Researcher: The target is ATP synthase subunit delta from a marine sediment metagenome, possibly just one domain, and the binder is an antibody Fv, numbered sequentially along each chain.

Target: MEKQKIIEDVFDKALEIILKLNVKEYHNFIKKLILDNIEIGDETIFIGSSDQRKISESFIEDINKELKSKGEKGVLKLSVSYLPIKGGVVIGYGKIRKNISLELLLKNVREESEMQISKDLFN

Starting design: VH: DVQLQESGPGLVKPSQSLSLTCTVTGYSITNMKRWNWIRQFPGNELEWMGYITRFGRTVYNPSLKSRISITRDTSKNQFFLQLNPVTTEDTATYYCARLPIYDSDKGYWGQGTLVTVSA VL: DIKMTQSPSLMSASPGEKVTMTCSASSSIYAVYWYQQKPRSSPKPWIYLTSKLTSGVPARFSGSGSGTSYSLTISSMEAEDAATYYCQQNKDGLPTFGAGTKLEIK

This is the structural model for those sequences.
């Protein structure tokens, strides 16, 4: 219980740090998430309401231009509906969705690393 | 070491269905964006047939759209081609492949399997 | 549908000669991908995004072009370069291939 809370606190602080990135840094992070996880180039990008001011249609259109320059379909759309995520994106097409929200990404990294982090902190 | 291996019947009669399996080893098919079927005709012309994505979406060559189906079984790390009906013009060597996309310089092709369509 | 036309369909070169082959698109495309195929083998990725060499491809190979006109160049022919070369475009995620250029050693 004590060990679990300490590990949780470390990852909560990492989330805070990432969410405080300046706009350019956050744009680079989100762009990488989108490019690594889209498959065709016609997907819908979902964000949380907290990112409404940071992530615009023009940001998505810049990604579309880059995809087209590499010969891909570049018609990604930014969803008008927000999802309950603190950061990152969810990528969808029809009923298919891939959650690459920041909190889920950090949760997955934590779970994969938890045995090693536990060893390093507690023996 | 990623390896793709085609398997299926080498002889199919006209008007029947061609069915092929691509078995992928050394890499999960859920980790790469697109898995393709490509064929090479006896005159060496290459034709892209279609792909299935990591999330199970399919994109087909418009010339084949009425006859082609690509599916997958992630538990067996396999994806499949079905072409129905076939004619003698579908005689070709069939490849499953991962093509380069974006900044990727890595492509992988299977060995290919010859499928002959004849009576 | 974008047709890719390769020229010449067949060519020969002596060791040390410069080799250039071309690939033309029926309408403007963004990039070309090149493949090398030897007999009884599957095509191998060779050049991607028009000019970038796949890992392990000798530095004597280069690619260039834009719009509708692209080329593959070998600065100095070697016997191992004898093969058939295919170009491919991927505009809007719908690949099409050229018919190939067969390169032989004299």
């Amino acid at each position: 219980m004590e060990k679990q809370k300490i590990i949780e606190d470390v990852f909560d602080k990492a989330l805070e740090i990432i969410l405080k990135l300046n706009v350019k840094e956050y744009h680079n992070f989100i762009k990488k998430l989108i490019l690594d996880n889209i498959e065709i180039g016609d997907e819908t990008i979902f964000i949380g309401s907290s990112d409404q001011r940071k992530i615009s249609e023009s940001f998505i259109e810049d990604i579309n231009k880059e995809l087209k320059s590499k010969g891909e379909k570049g018609v990604l759309k930014l969803s008008v509906s927000y999802l309950p995520i603190k950061g990152g994106v969810v990528i969808g097409y029809g009923k298919i969705r891939k959650n690459i929200s920041l909190e889920l990404l950090l949760k997955n990294v934590r779970e994969e690393s938890e045995m090693q982090i536990s060893k390093d902190l507690f023996n | 070491d990623v390896q793709l291996q085609e398997s299926g019947p080498g002889l199919v009669k006209p008007s029947q269905s061609l069915s092929l399996t691509c078995t992928v080893t050394g890499y999960s098919i859920t980790n790469m964006k697109r898995w393709n079927w490509i064929r090479q005709f006896p005159g060496n012309e290459l034709e892209w047939m279609g792909y299935i994505t990591r999330f199970g979406r399919t994109v087909y060559n418009p010339s084949l759209k009425s006859r082609i189906s690509i599916t997958r079984d992630t538990s067996k790390n396999q994806f499949f081609l079905q072409l129905n009906p076939v004619t003698t013009e579908d005689t070709a060597t069939y490849y499953c492949a991962r093509l380069p996309i974006y900044d990727s310089d890595k492509g992988y092709w299977g060995q290919g399997t010859l499928v002959t369509v004849s009576a | 549908d974008i047709k890719m036309t390769q020229s010449p369909s067949l060519m020969s070169a002596s060791p040390g000669e410069k080799v250039t082959m071309t690939c033309s698109a029926s309408s403007s495309i963004y990039a070309v991908y090149w493949y090398q195929q030897k007999p009884r083998s599957s095509p191998k990725p060779w050049i991607y995004l028009t000019s970038k060499l796949t890992s392990g491809v000798p530095a004597r190979f280069s690619g260039s072009g834009s719009g509708t006109s692209y080329s593959l160049t070998i600065s100095s022919m070697e016997a191992e370069d004898a093969a058939t070369y295919y170009c491919q475009q991927n505009k809007d995620g719908l690949p099409t291939f050229g018919a190939g250029t067969k390169l032989e050693i004299k």

How does it sit?

Modeller: Every structure and outcome here is a computed prediction, untested by experiment. The heavy chain covers the target's I38 to E43 loop. Heavy K33, R34 and R54 hydrogen-bond to target backbone, while heavy R34, R54 and R57 form salt bridges with acidic residues. The light chain meets the helix ending at target K70 and the loop through G71 and E72.

Researcher: What does the first round, heavy K33R + heavy R57Q + light L49F, do?

Modeller: Predicted affinity falls, and the variant has no reliable pose. Heavy K33 originally bonds to the backbone of target L35 and I38, and light L49 rests against target K70. Glutamine cannot reproduce heavy R57's salt bridges to target D42 and E43, though any of the swaps could be responsible.

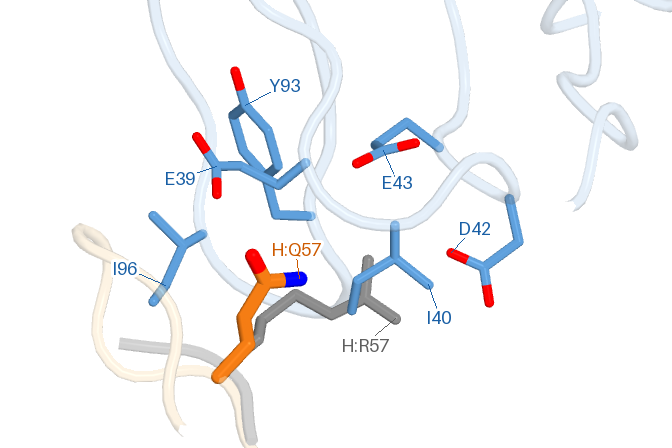
Heavy R57Q near target I40, D42, E43 and Y93, with the old side chain gray, the new one orange and target residues blue. Here and below, any dashes link polar atoms that lie close in one sampled model; the description keeps to bonds found in a majority of the models.

Researcher: And heavy T53Y + heavy Y102W + heavy D103Y?

Modeller: That is expected to be a much weaker binder, with its placement uncertain. Heavy T53 hydrogen-bonds to target E39, heavy Y102 lies against target K70 and E72, and heavy D103 has no lasting contact. Each replacement is larger, so crowding is plausible.

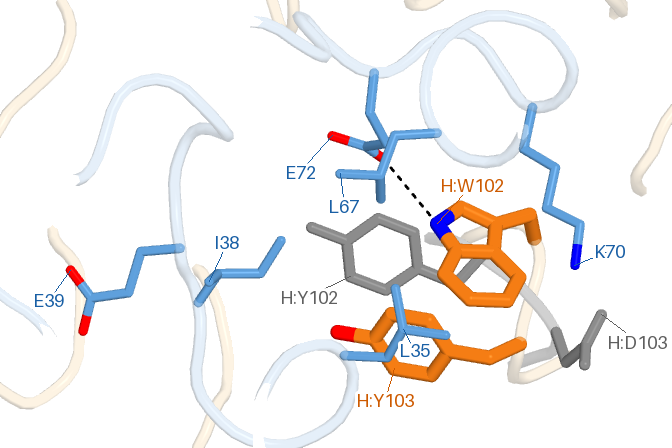
Heavy Y102W + heavy D103Y with target E39, L67, K70 and E72.

Researcher: What about heavy R57G + light Y30F + light D92G?

Modeller: Predicted affinity drops sharply, and no dependable pose emerges. Glycine removes heavy R57's salt bridges and its contact with target I40 and Y93. Light Y30, against target K68, S69 and G71, loses its hydroxyl. A glycine at light 92 might loosen backbone that bonds to target G71.

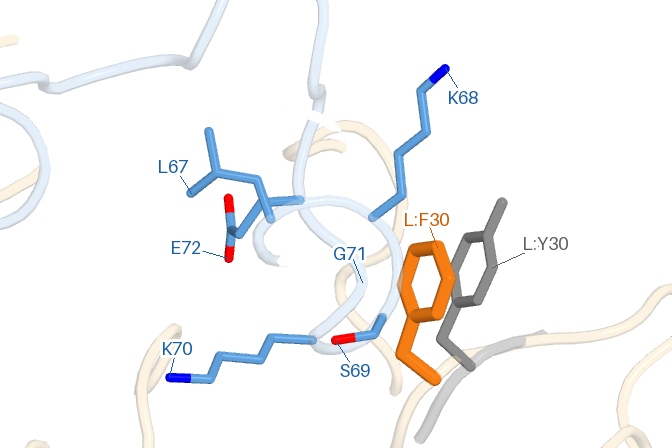
Light Y30F, laid onto the earlier design's pose, with target K68, S69 and G71.

Researcher: How does light G93Q do alone?

Modeller: It is expected to bind far more weakly and cannot be placed with confidence. Light G93, in CDR-L3, makes a backbone-to-backbone hydrogen bond with target G71. That close approach may need glycine's small size or its unusual backbone angles.

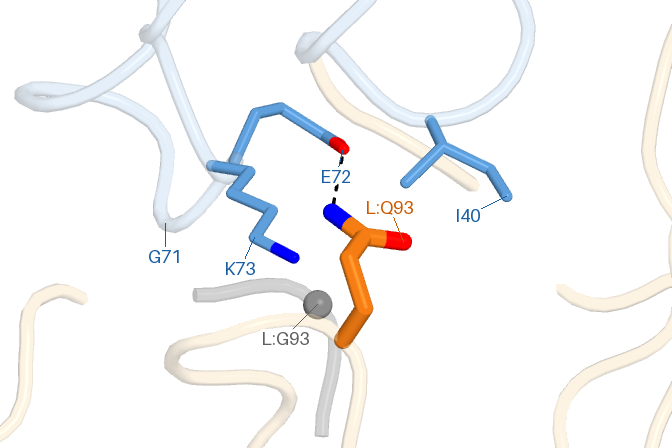
Light G93Q beside target G71, E72 and K73.

Researcher: Next is heavy R34L + heavy R57G + light N90G.

Modeller: Predicted affinity falls steeply, leaving the pose unresolved. The swaps remove heavy R34's salt bridge and light N90's hydrogen bond to target E72, along with heavy R57's salt bridges. The acidic surface probably loses too many partners.

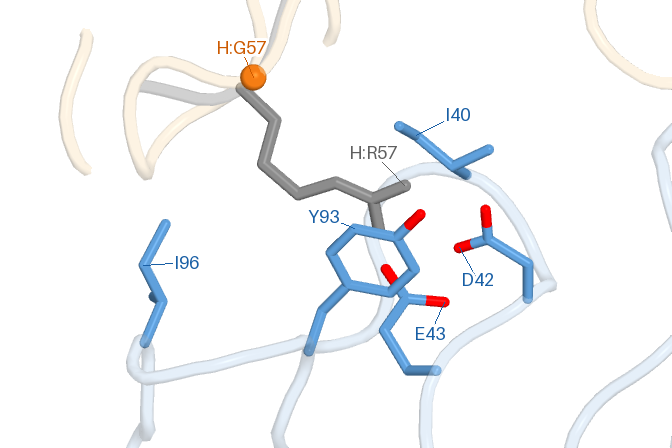
Heavy R57G, laid onto the earlier design's pose, with target D42, E43 and Y93.

Researcher: And heavy R34N + heavy R54K + light Y30M?

Modeller: A much weaker binder is expected, without a trustworthy pose. Asparagine lacks the reach and charge with which heavy R34 joins target E39's backbone to E72. Lysine keeps heavy R54's charge but may bridge to E39 less well, and light 30 loses its ring. Their effects cannot be separated.

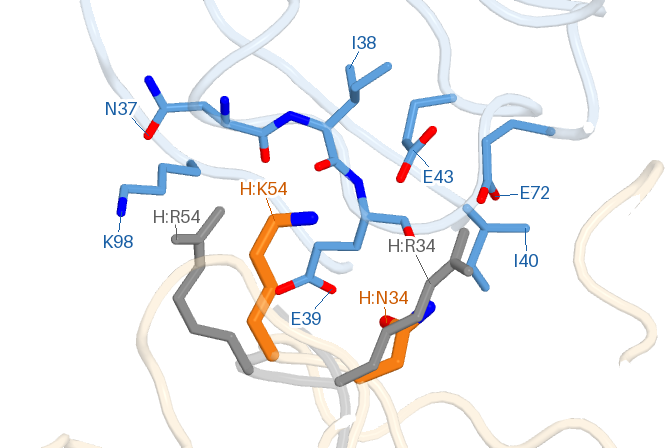
Heavy R54K + heavy R34N, laid onto the earlier design's pose, with target N37, E39 and E72.

Researcher: What happens with heavy Y51W?

Modeller: Predicted affinity falls. The CDR-H2 tyrosine lies against target I40, whereas the tryptophan variant finds no convincing pose. The larger ring may not fit.

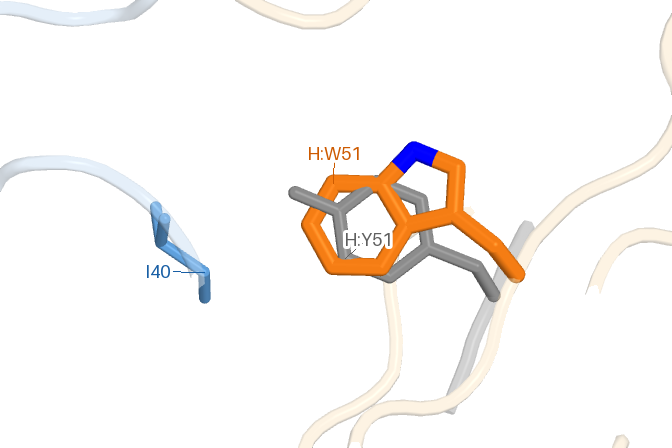
Heavy Y51W beside target I40.

Researcher: And a smaller ring, heavy Y51H?

Modeller: It is expected to be a weaker binder too. Histidine only grazes target I40, and heavy K33 and R54 lose their bonds to the backbone of target I38 and N37, respectively. Tyrosine's shape may help position its neighbours.

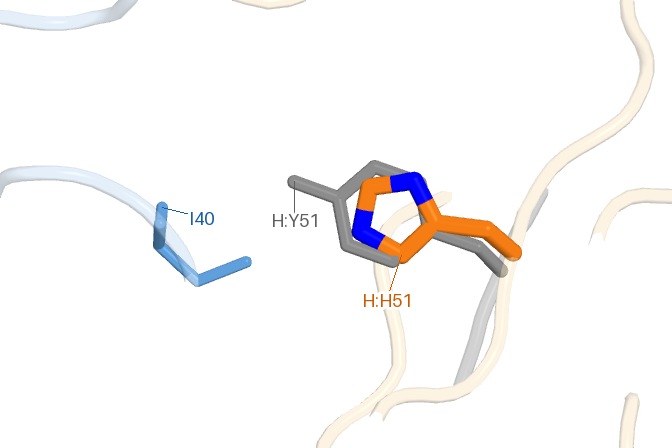
Heavy Y51H beside target I40.

Researcher: What of heavy Y51R + light Y33K + light G93H?

Modeller: Predicted affinity falls a long way, and the docking is uncertain. The swaps put a charge by hydrophobic target I40, replace the tyrosine bonded to target K70's backbone, and again add a side chain at light 93. Each is a plausible cause.

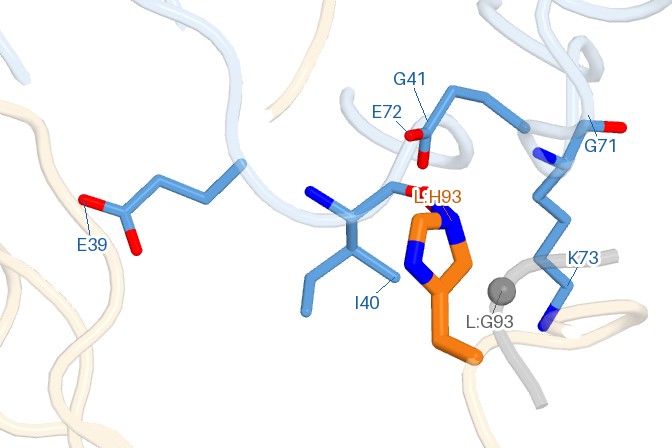
Light G93H near target I40, G71 and E72.

Researcher: How about light Y30K?

Modeller: Predicted affinity rises, making this the best design so far. The CDR-L1 tyrosine lies along target K68, S69 and G71, while lysine lies along S69, K70 and G71. Positive charge may suit the partial negative charge at this helix's end, though no new hydrogen bond appears. Heavy Y51 also loses its close contact with target I40.

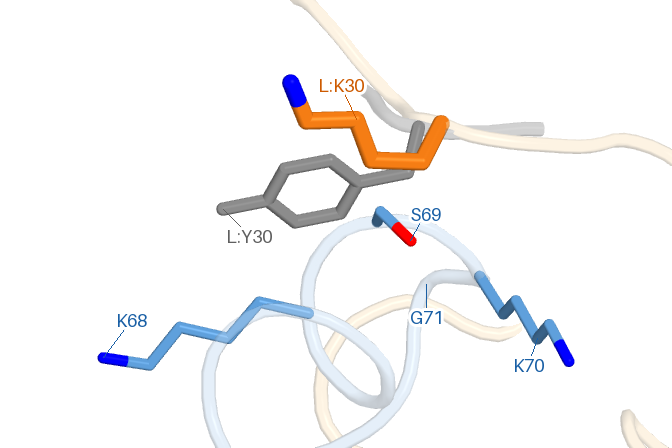
Light Y30K with target K68, S69, K70 and G71.

Researcher: Building on that, heavy Y102F + light A31V + light N90T?

Modeller: This is expected to be a stronger binder, and all three swaps carry forward. Heavy F102, in CDR-H3, stays against target L67 and E72 but trades K70 for E39. Light V31 presses against target K70, which alanine only brushes, and heavy D103 gains a salt bridge to that lysine. Light T90 gives up the hydrogen bond to target E72. Better nonpolar contact may outweigh that loss, but no swap is isolated.

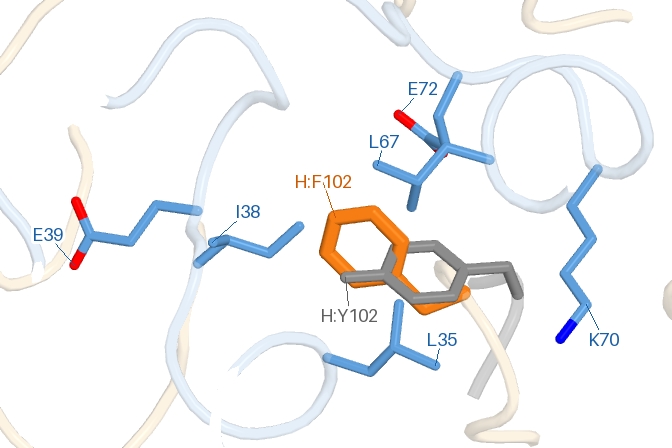
Heavy Y102F with target E39, L67, K70 and E72.

Researcher: Then heavy F55I + heavy D105E + light K52N?

Modeller: Predicted affinity rises again, and this becomes the best design so far. Heavy I55 still touches target E39 but loses phenylalanine's backbone bond to it and its contact with target K98. The other two positions have no persistent contact before or after. Heavy K33 and R54 gain bonds to target D36's backbone and heavy V59 meets target I40, while heavy T53 and R54 lose hydrogen bonds to E39. These mixed changes don't clearly explain the gain.

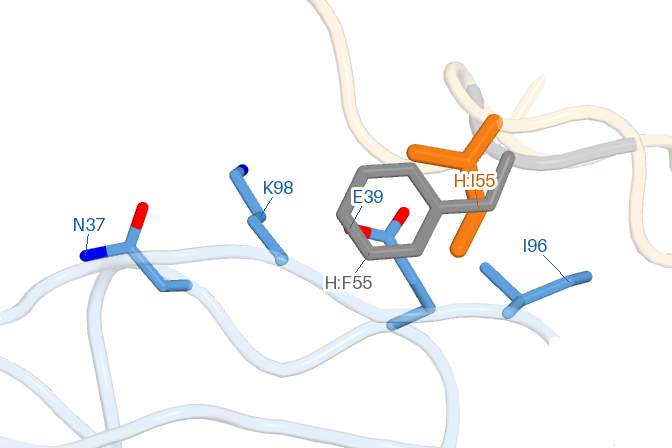
Heavy F55I with target E39, I96 and K98.

Researcher: What does heavy Y51R do by itself on this design?

Modeller: It is expected to be a far weaker binder. Tyrosine only skims target I40 here, and arginine makes no stable contact. Heavy T53 regains its bond to target E39, but heavy V59 leaves I40, heavy K33 loses its bond to target D36, and heavy R54 no longer rests against E39. As with histidine, the losses suggest tyrosine supports the surrounding loops.

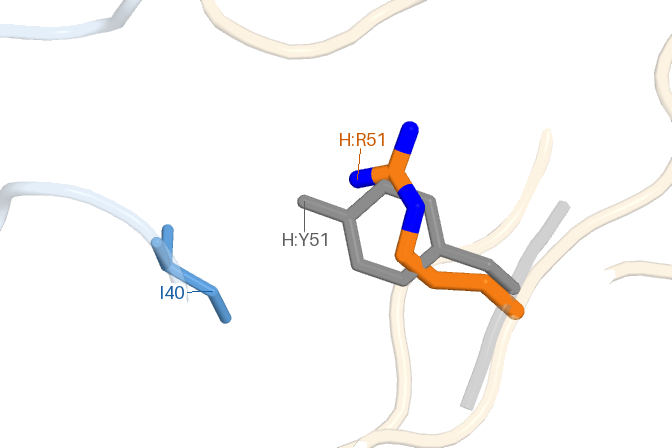
Heavy Y51R beside target I40.

Researcher: And heavy F102V + light L49F + light D92S?

Modeller: Predicted affinity falls substantially. Heavy F102 spans target L67, K70 and E72 in the best design so far, but valine reaches only K70. Light F49 merely grazes target S69, and neither it nor light V31 now rests on K70. Light S92 keeps the backbone bond to target G71, so lost contact around the helix is the likelier cause.

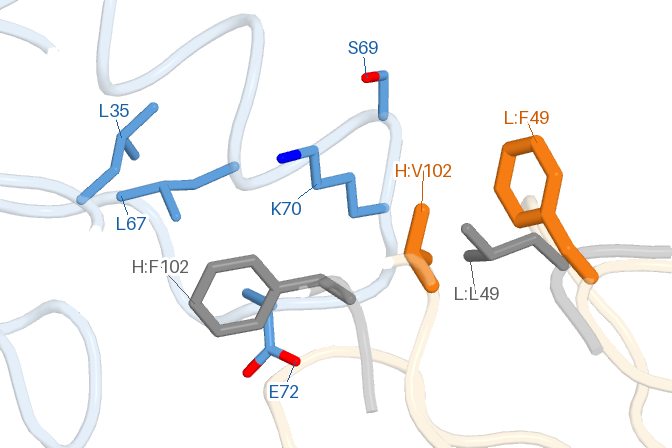
Heavy F102V + light L49F with target L67, S69, K70 and E72.

Researcher: Which design comes out best overall?

Modeller: The one from round twelve, carrying heavy F55I + Y102F + D105E and light Y30K + A31V + K52N + N90T. It is expected to bind much more strongly than the start, and its modelled interface is confident.

Final design: VH: DVQLQESGPGLVKPSQSLSLTCTVTGYSITNMKRWNWIRQFPGNELEWMGYITRIGRTVYNPSLKSRISITRDTSKNQFFLQLNPVTTEDTATYYCARLPIFDSEKGYWGQGTLVTVSA VL: DIKMTQSPSLMSASPGEKVTMTCSASSSIKVVYWYQQKPRSSPKPWIYLTSNLTSGVPARFSGSGSGTSYSLTISSMEAEDAATYYCQQTKDGLPTFGAGTKLEIK

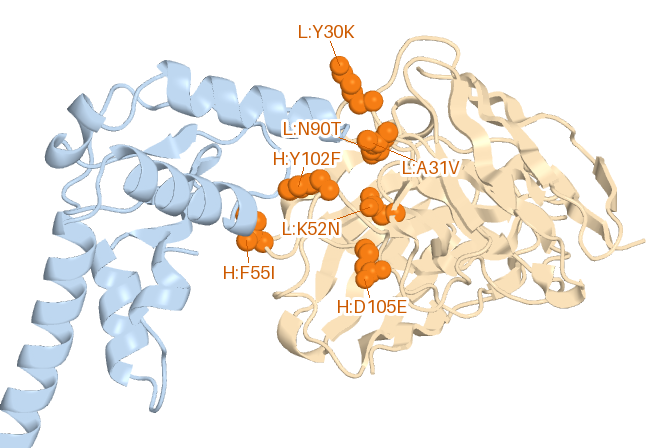
The final complex, target pale blue and binder pale orange, with side chains that differ from the start as orange spheres.

Researcher: So what does this target want from a binder?

Modeller: The predictions favor long, positive side chains along its acidic surface: heavy R34, R54 and R57 facing target E72, E39 and the D42/E43 pair, with heavy K33 bonding to nearby backbone. Around target L67 and K70, they favor an aromatic ring at heavy 102 and aliphatic residues at light 31 and 49. Those preferences rest on contacts and combined swaps.

Single swaps give firmer support to lysine at light 30 near the helix end, tyrosine at heavy 51 beside target I40, and glycine at light 93 against target G71. The predictions argue against adding bulk at light 93, replacing heavy Y51 with tryptophan, histidine or arginine, and, less certainly, removing the arginines or the ring at heavy 102.